The target is a PspA/IM30 family protein from Parabacteroides distasonis, possibly a single domain of it.

Target sequence: MKKILSILRGKKQTERLSELRSQEIMRALDSALNNVEEQKVLADIRYHEEINNLGDDGVNYKSKINQLIEYKETIINADNTIQAINEIKKDLDSEVEDINP

Starting nanobody, numbered sequentially rather than by an antibody scheme: QVQLQESGGGLVQAGGSLRLSCAASGSISSLNAMGWYRQAPGKEREFVAGIFRSGSANYADSVKGRFTISRDNAKNTVYLQMNSLKPEDTAVYYCAVGRATGIDSRGYFVISYPYWGQGTQVTVSS

A model of the two together, with the target as the first chain:
Amino acid sequence: MKKILSILRGKKQTERLSELRSQEIMRALDSALNNVEEQKVLADIRYHEEINNLGDDGVNYKSKINQLIEYKETIINADNTIQAINEIKKDLDSEVEDINP
Amino acid sequence: QVQLQESGGGLVQAGGSLRLSCAASGSISSLNAMGWYRQAPGKEREFVAGIFRSGSANYADSVKGRFTISRDNAKNTVYLQMNSLKPEDTAVYYCAVGRATGIDSRGYFVISYPYWGQGTQVTVSS
Repeated sequence: MKKILSILRGKKQTERLSELRSQEIMRALDSALNNVEEQKVLADIRYHEEINNLGDDGVNYKSKINQLIEYKETIINADNTIQAINEIKKDLDSEVEDINP
Repeated sequence: QVQLQESGGGLVQAGGSLRLSCAASGSISSLNAMGWYRQAPGKEREFVAGIFRSGSANYADSVKGRFTISRDNAKNTVYLQMNSLKPEDTAVYYCAVGRATGIDSRGYFVISYPYWGQGTQVTVSS
């Protein structure tokens, strides 16, 4: 009887620890998502500013194109990271699988 | 759900200053941006300024150099310091909280599906 109660008590404690770690993981994923979304928007702003200034200096032309490419690569990589984070969240907990990760 | 409480509006002479505050409460951990919009009579609501949790800010061209947005993450409060006010700044100012995931054609970040405050009137007399 003591052995069975000890096992059941251990399972309940393990379930509580798993729940707490799941909440911590979800908070970490939400924090990562917030950071990546911010970096995406900031890169999008910088791209918009640079594209509007593209014709200001013909000598700087090649350097500005390189910056535009880097900003677009940042945006694309951010989108891929956002998708990956949302897929991880889906795999870990179905109750966080809404349209608003 | 999210509740927003704005304060700091009023009447001021041109060239004067006001500071707006907006305190957010509720479930905001997944919302990465706060900002201010304004609406003058007969006009569409327009972006004024926005800020991320990191403190990175974005301003409408019409207010750059005159307005400063800031936030206190511990209090979930956003501020708008408005200096060198002009009659054209007269509007109802609305606090917004939400997720910024893109920009509009002018390069201003867009807060998607924002929670809105009730608005606070700012009136600038000549």

All structures and outcomes here were computed, not measured, with each effect judged by comparing how a structure prediction model scored the interfaces.

The first step was N32Y/F52L. The binder's Asn32, in CDR1, lay against the target's Asn34, while Phe52, in CDR2, rested on the target's Glu38, Val41 and Leu42. The pair was predicted to weaken binding, and the starting design was kept. The model could not place the variant reliably. Tyrosine may have been too bulky at 32, or leucine may have covered less of the helix than the phenyl ring had.

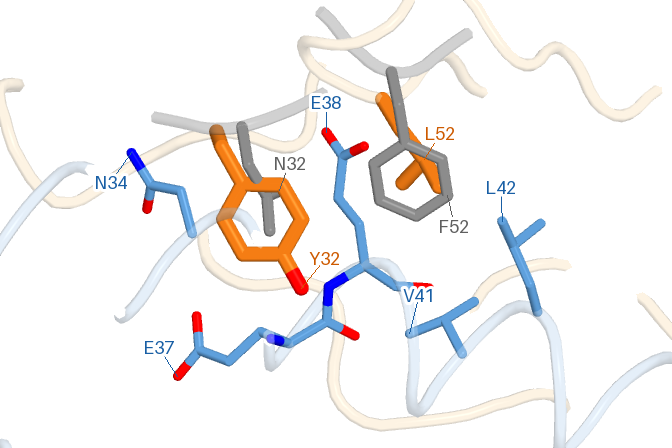
N32Y/F52L near the target's Asn34, Glu38, Val41 and Leu42, with old side chains in gray, new ones in orange and target residues in blue. The close-ups each come from a single predicted structure, whose polar contacts are dashed; only those that persist from model to model count as bonds in the text.

Next came F52Y/T101V/G107M. Besides Phe52, this changed two CDR3 residues: Thr101, which leaned on the target's Glu37, and Gly107, which grazed its Ile45 and His48. By the score, the variant was far inferior to the starting design. No dependable pose emerged. An added hydroxyl beside a nonpolar patch, a lost hydroxyl beside a glutamate and a long side chain replacing glycine were all possible causes.

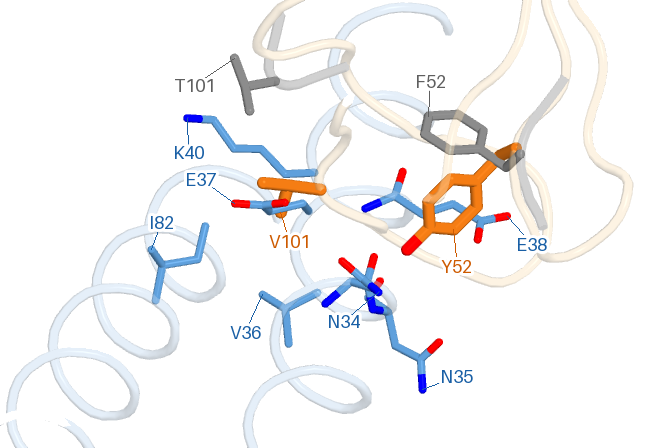
F52Y and T101V laid onto the earlier pose, near the target's Asn34, Glu37, Glu38 and Lys40.

R99I/S105V altered two polar residues of CDR3. Arg99 formed a salt bridge with the target's Glu37, and Ser105 had a backbone hydrogen bond with its His48. The model rated this variant much less likely to bind and found no convincing placement for it. Isoleucine cannot pair with a carboxylate, so losing the salt bridge was a plausible cause, although the branched valine might also have distorted the loop.

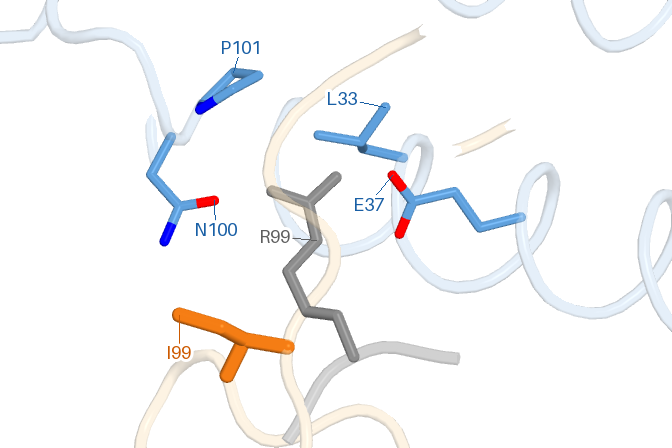
R99I laid onto the earlier pose, with the target's Leu33 and Glu37.

In S54K/G107D, the CDR2 residue Ser54 had been hydrogen bonded to the target's Glu38, and Gly107 had only brushed Ile45 and His48. Predicted binding weakened sharply, and the pose was uncertain. Lysine might seem a natural partner for glutamate, but it was perhaps too long to replace a short hydroxyl contact. Aspartate at 107 could also have been unwelcome on a helix carrying the acidic Asp44 and Glu49.

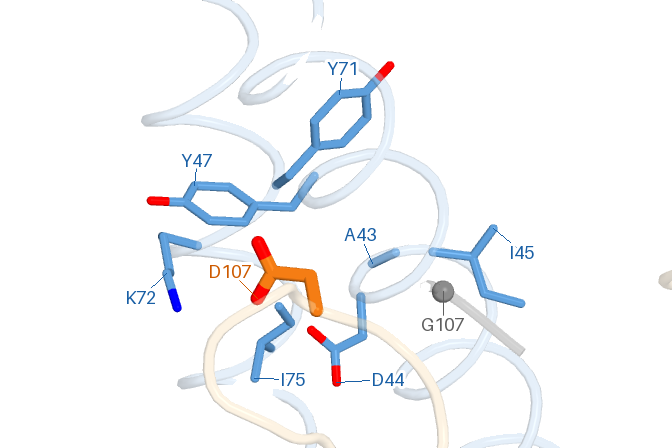
G107D laid onto the earlier pose, near the target's Asp44, Ile45 and Tyr47.

The following step, S54D/R106L, again replaced the serine bonded to Glu38, along with CDR3's Arg106, which made only glancing contact with the target's His48. The result was inferior by the score, so the starting design remained the best design so far. With no trustworthy pose, the reason had to be inferred: aspartate would face a like charge on Glu38, and both mutations made the binder more negative against an acidic surface.

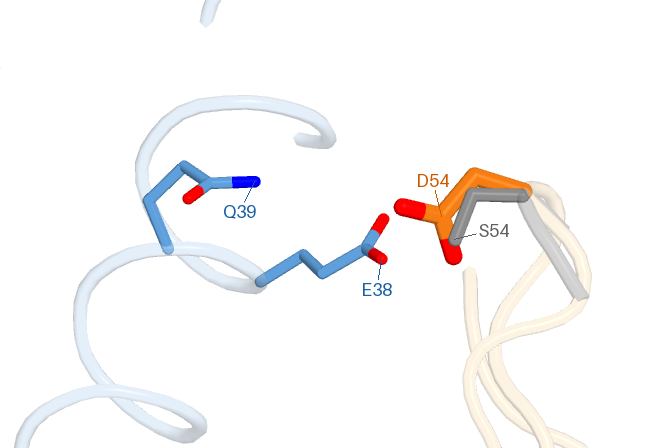
S54D laid onto the earlier pose, beside the target's Glu38 and Gln39.

S56T/G107A added one methyl group at each of two sites. Ser56, in CDR2, hydrogen bonded to the target's Glu38 and lay against Leu42, while Gly107 sat at the fringe of Ile45 and His48. The pair was predicted to strengthen binding, and both mutations were carried forward. Thr56 kept the serine's contacts, and Ala107 now rested on His48. Elsewhere, the binder's Ser29 gained a hydrogen bond to Asp30 and its Phe109 settled on Ile45, while Asn58 left Ile45 and Ile103 left His48. Small additions probably improved the fit without sacrificing the hydroxyl, though neither was tested alone.

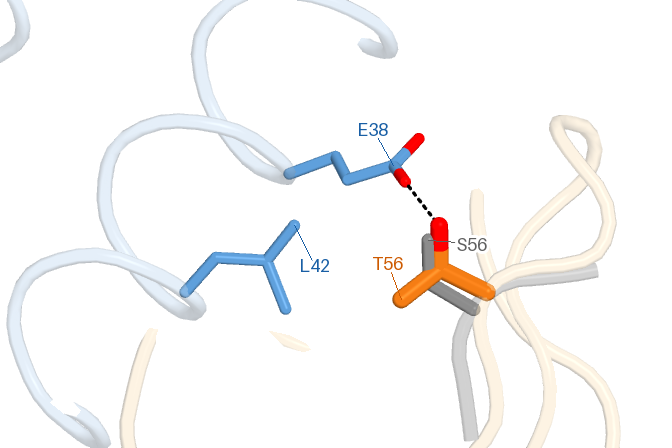
S56T with the target's Glu38 and Leu42.

R53A/F109W was then made on this new background. Arg53, in CDR2, just reached the target's Asn34, and Phe109, in CDR3, lay across Val41 and Ile45. Binding was predicted to be much weaker than for the best design so far, and the model did not settle on a pose. The larger indole may not have fitted that hydrophobic patch, or removing arginine may have cost some attraction to the acidic helix.

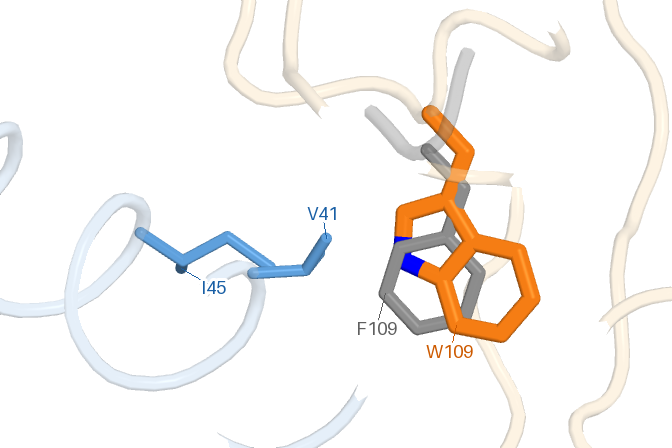
F109W with the target's Val41 and Ile45.

Three CDR3 residues changed in R106Y/A107Q/F109V. Arg106 skimmed the target's His48, Ala107 packed against it, and Phe109 covered Val41 and Ile45. This variant was less likely to bind, by the model. Tyr106 found no stable partner, and Val109 scarcely reached the patch that phenylalanine had covered. Gln107 still met His48 and Ile103 regained it, but Ser105 lost its backbone hydrogen bond there. Poorer hydrophobic coverage and the missing bond probably both mattered.

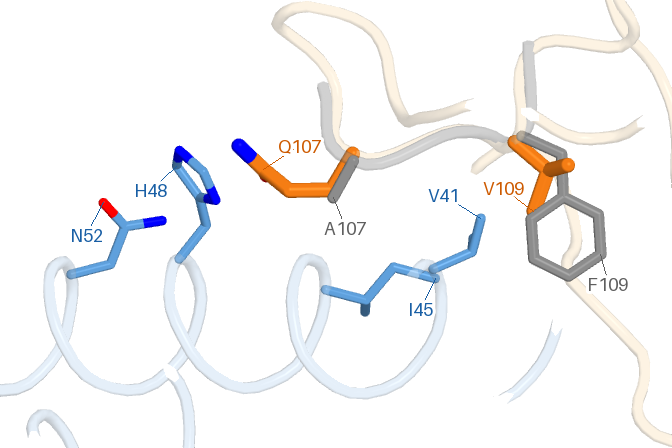
A107Q and F109V near the target's Val41, Ile45 and His48.

R53Q/A107R revisited Arg53, at the edge of the target's Asn34, and Ala107, on its His48. The score ranked it inferior to the best design so far. Gln53 touched Asn34 as lightly as arginine had, and Arg107 lay along His48 and Glu49 without forming a salt bridge. Ser105 again lost its backbone hydrogen bond to His48. Seeing this loss with both glutamine and arginine suggested that a long side chain at 107 displaced the neighboring loop.

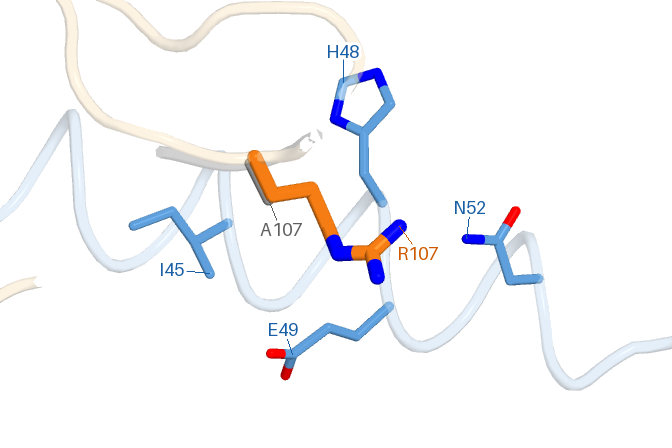
A107R near the target's Ile45, His48 and Glu49.

The next step was F52W/I103N. Phe52 at this point rested on the target's Glu38 and Val41, and Ile103, in CDR3, on its Asp44 and Ile45. A large loss of binding was predicted, with no reliable pose. Tryptophan could have crowded the helix, while asparagine would have put a polar amide where a hydrocarbon side chain had met Ile45.

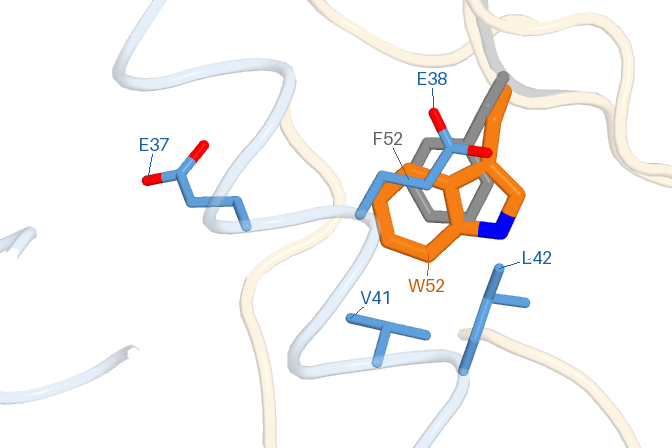
F52W laid onto the earlier pose, among the target's Glu37, Glu38, Val41 and Leu42.

N32S/S112T paired a contact residue with one that had no persistent target contact. Asn32 lay on the target's Asn34 and by now hydrogen bonded to Glu37, whereas Ser112, in CDR3, had no partner. The variant was superior by the score and became the best design so far. Ser32 kept both interactions and also packed against Glu37, while Thr112 stayed out of contact. The binder's Ser29, Arg53 and Ile103 gained packing on Asp30, Asn34 and His48, respectively, although Thr101 lost its packing on Glu37. The smaller serine may have let CDR1 sit closer, but an indirect effect of Thr112 could not be excluded.

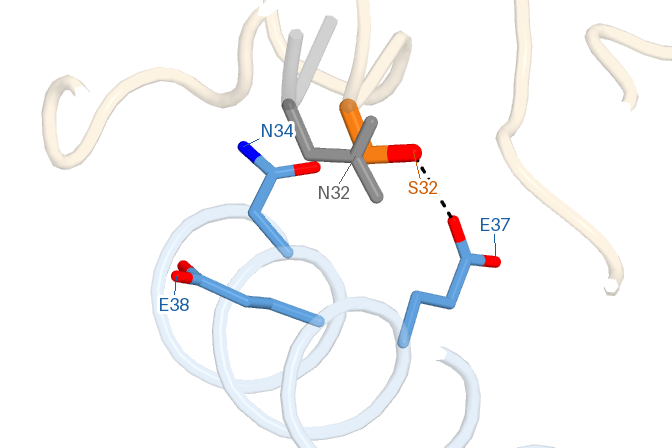
N32S with the target's Asn34, Glu37 and Glu38.

T56Y/A107G changed Thr56, hydrogen bonded to the target's Glu38, and Ala107, seated on His48. By the model, binding became far less likely, and the variant could not be positioned with confidence. Since glycine at 107 had supported a pose in the starting design, tyrosine was the stronger suspect. Its hydroxyl sits at the end of a large ring, probably too far out to reproduce the bond to Glu38.

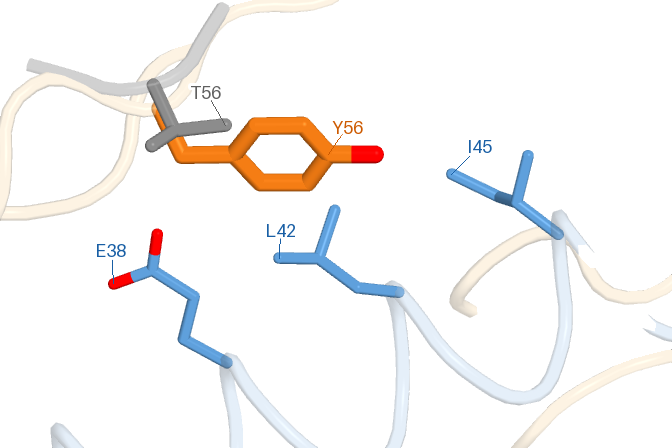
T56Y laid onto the earlier pose, near the target's Glu38, Leu42 and Ile45.

A33V/I111M/Y113D involved Ala33 in CDR1 and Ile111 and Tyr113 in CDR3, none of which consistently touched the target. Together they were predicted to strengthen binding, and all three were retained. The new residues made no steady target contacts either, and the binder lost packing between Arg53 and Asn34 and between Phe109 and Ile45. The contacts therefore did not explain the gain, which might have come from a change in loop shape.

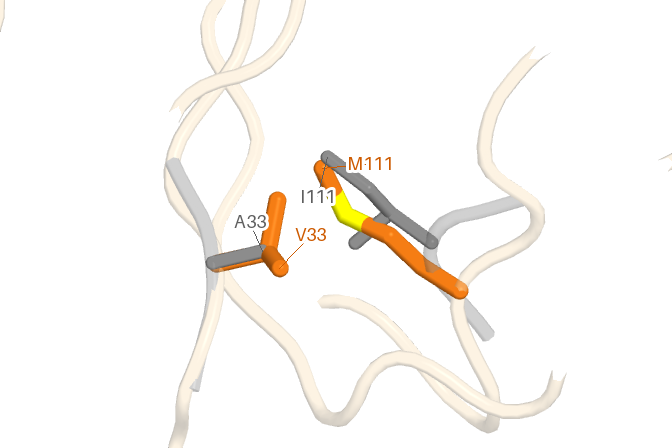
A33V and I111M, with no target residue close enough to be drawn.

In S29T/F109L, Ser29 of CDR1 had packed on and hydrogen bonded to the target's Asp30, with a further backbone hydrogen bond to Asn34, and Phe109 had rested on Val41. Predicted binding was essentially unchanged, so neither mutation was adopted. Thr29 reproduced all the serine's contacts, and Leu109 still covered Val41. A small hydroxyl side chain at 29 and a moderately large hydrophobic one at 109 apparently sufficed.

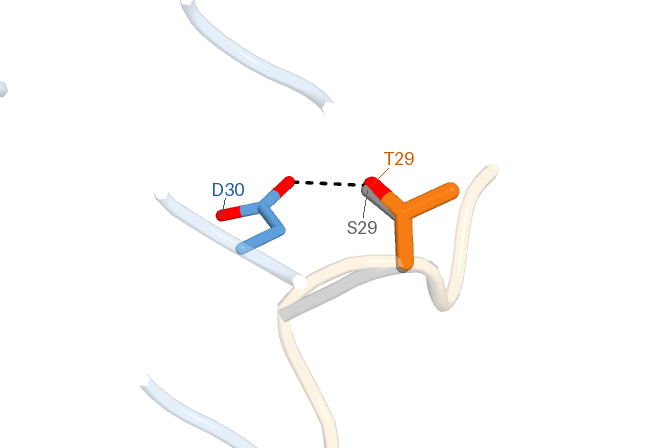
S29T beside the target's Asp30.

S29T/G102L combined the same mutation opposite Asp30 and Asn34 with one at Gly102, a CDR3 residue in faint contact with the target's Val41 and Asp44. This variant was far inferior by the score. Thr29 again preserved its contacts. Leu102 pressed on Asp44, but Thr101 lost a backbone hydrogen bond with Lys40, and Ile103 came away from Asp44 and Ile45. Because S29T had appeared harmless in the previous step, leucine was the likely cause, perhaps prying away a stretch of loop that needed glycine's small size or flexibility.

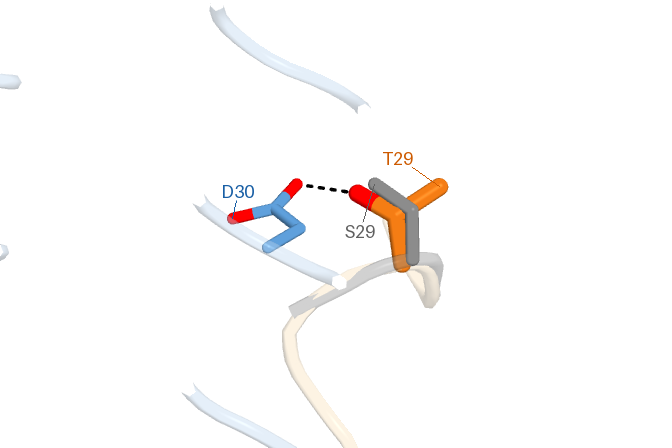
S29T, as modelled in the S29T/G102L variant, with the target's Asp30.

F52P/R99P replaced the ring lying on the target's Glu38 and Val41 and the arginine that packed and formed a salt bridge with Glu37. The model judged the variant much less likely to bind and gave it no credible pose. Proline offers neither an aromatic surface nor a charge, and its constrained backbone may have reshaped both loops.

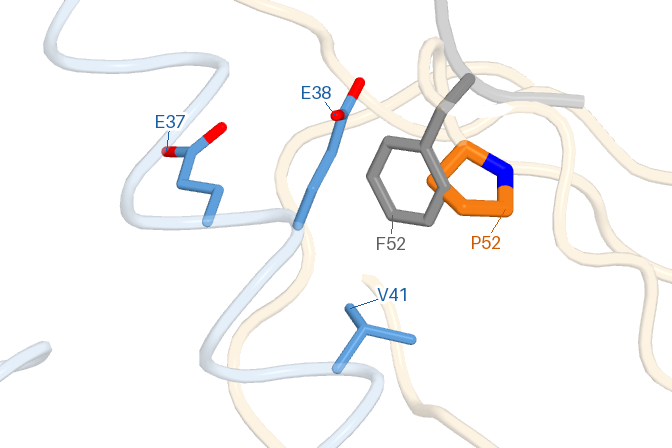
F52P laid onto the earlier pose, near the target's Glu37, Glu38 and Val41.

The best design overall carried N32S/A33V/S56T/G107A/I111M/S112T/Y113D. It was far superior to the start by the score, and its predicted interface was of moderate confidence.

Final sequence: QVQLQESGGGLVQAGGSLRLSCAASGSISSLSVMGWYRQAPGKEREFVAGIFRSGTANYADSVKGRFTISRDNAKNTVYLQMNSLKPEDTAVYYCAVGRATGIDSRAYFVMTDPYWGQGTQVTVSS

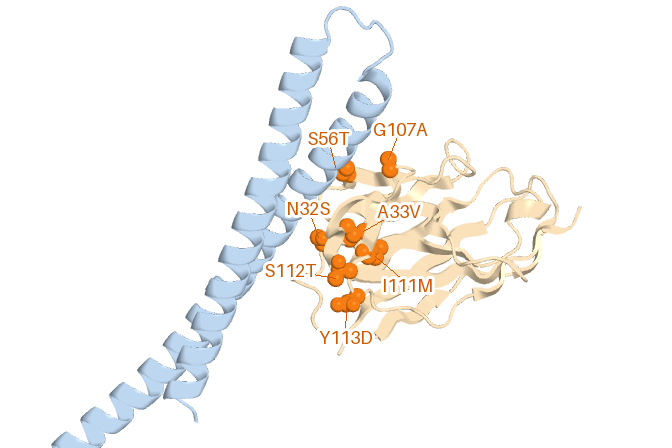
The whole final complex, with the target in pale blue, the binder in pale orange and the side chains that differ from the start as orange spheres.

Taken together, the predictions favored a binder lying along the target helix from Asp30 to His48 and meeting its acidic residues mostly with short hydroxyl side chains. These were serine or threonine at binder position 29 for Asp30, Ser32 for Asn34 and Glu37, and Ser54 and Thr56 for Glu38, with Arg99 supplying a salt bridge to Glu37. Hydrophobic coverage came from Phe52 and from phenylalanine or leucine at 109 over Val41, and from Ile103 over Ile45. CDR3 fared best with Gly102 and a small Ala107, an arrangement that kept the backbone hydrogen bonds of Thr101, Ile103 and Ser105 with the target's Lys40, Asp44 and His48.

The predictions disfavored variants that replaced Phe52 or Arg99, put a charge at 54, or placed bulky side chains at 32, 56, 102 or 107, as well as those with asparagine at 103 or tryptophan or valine at 109. Because every step combined mutations, these preferences remained inferences about individual positions.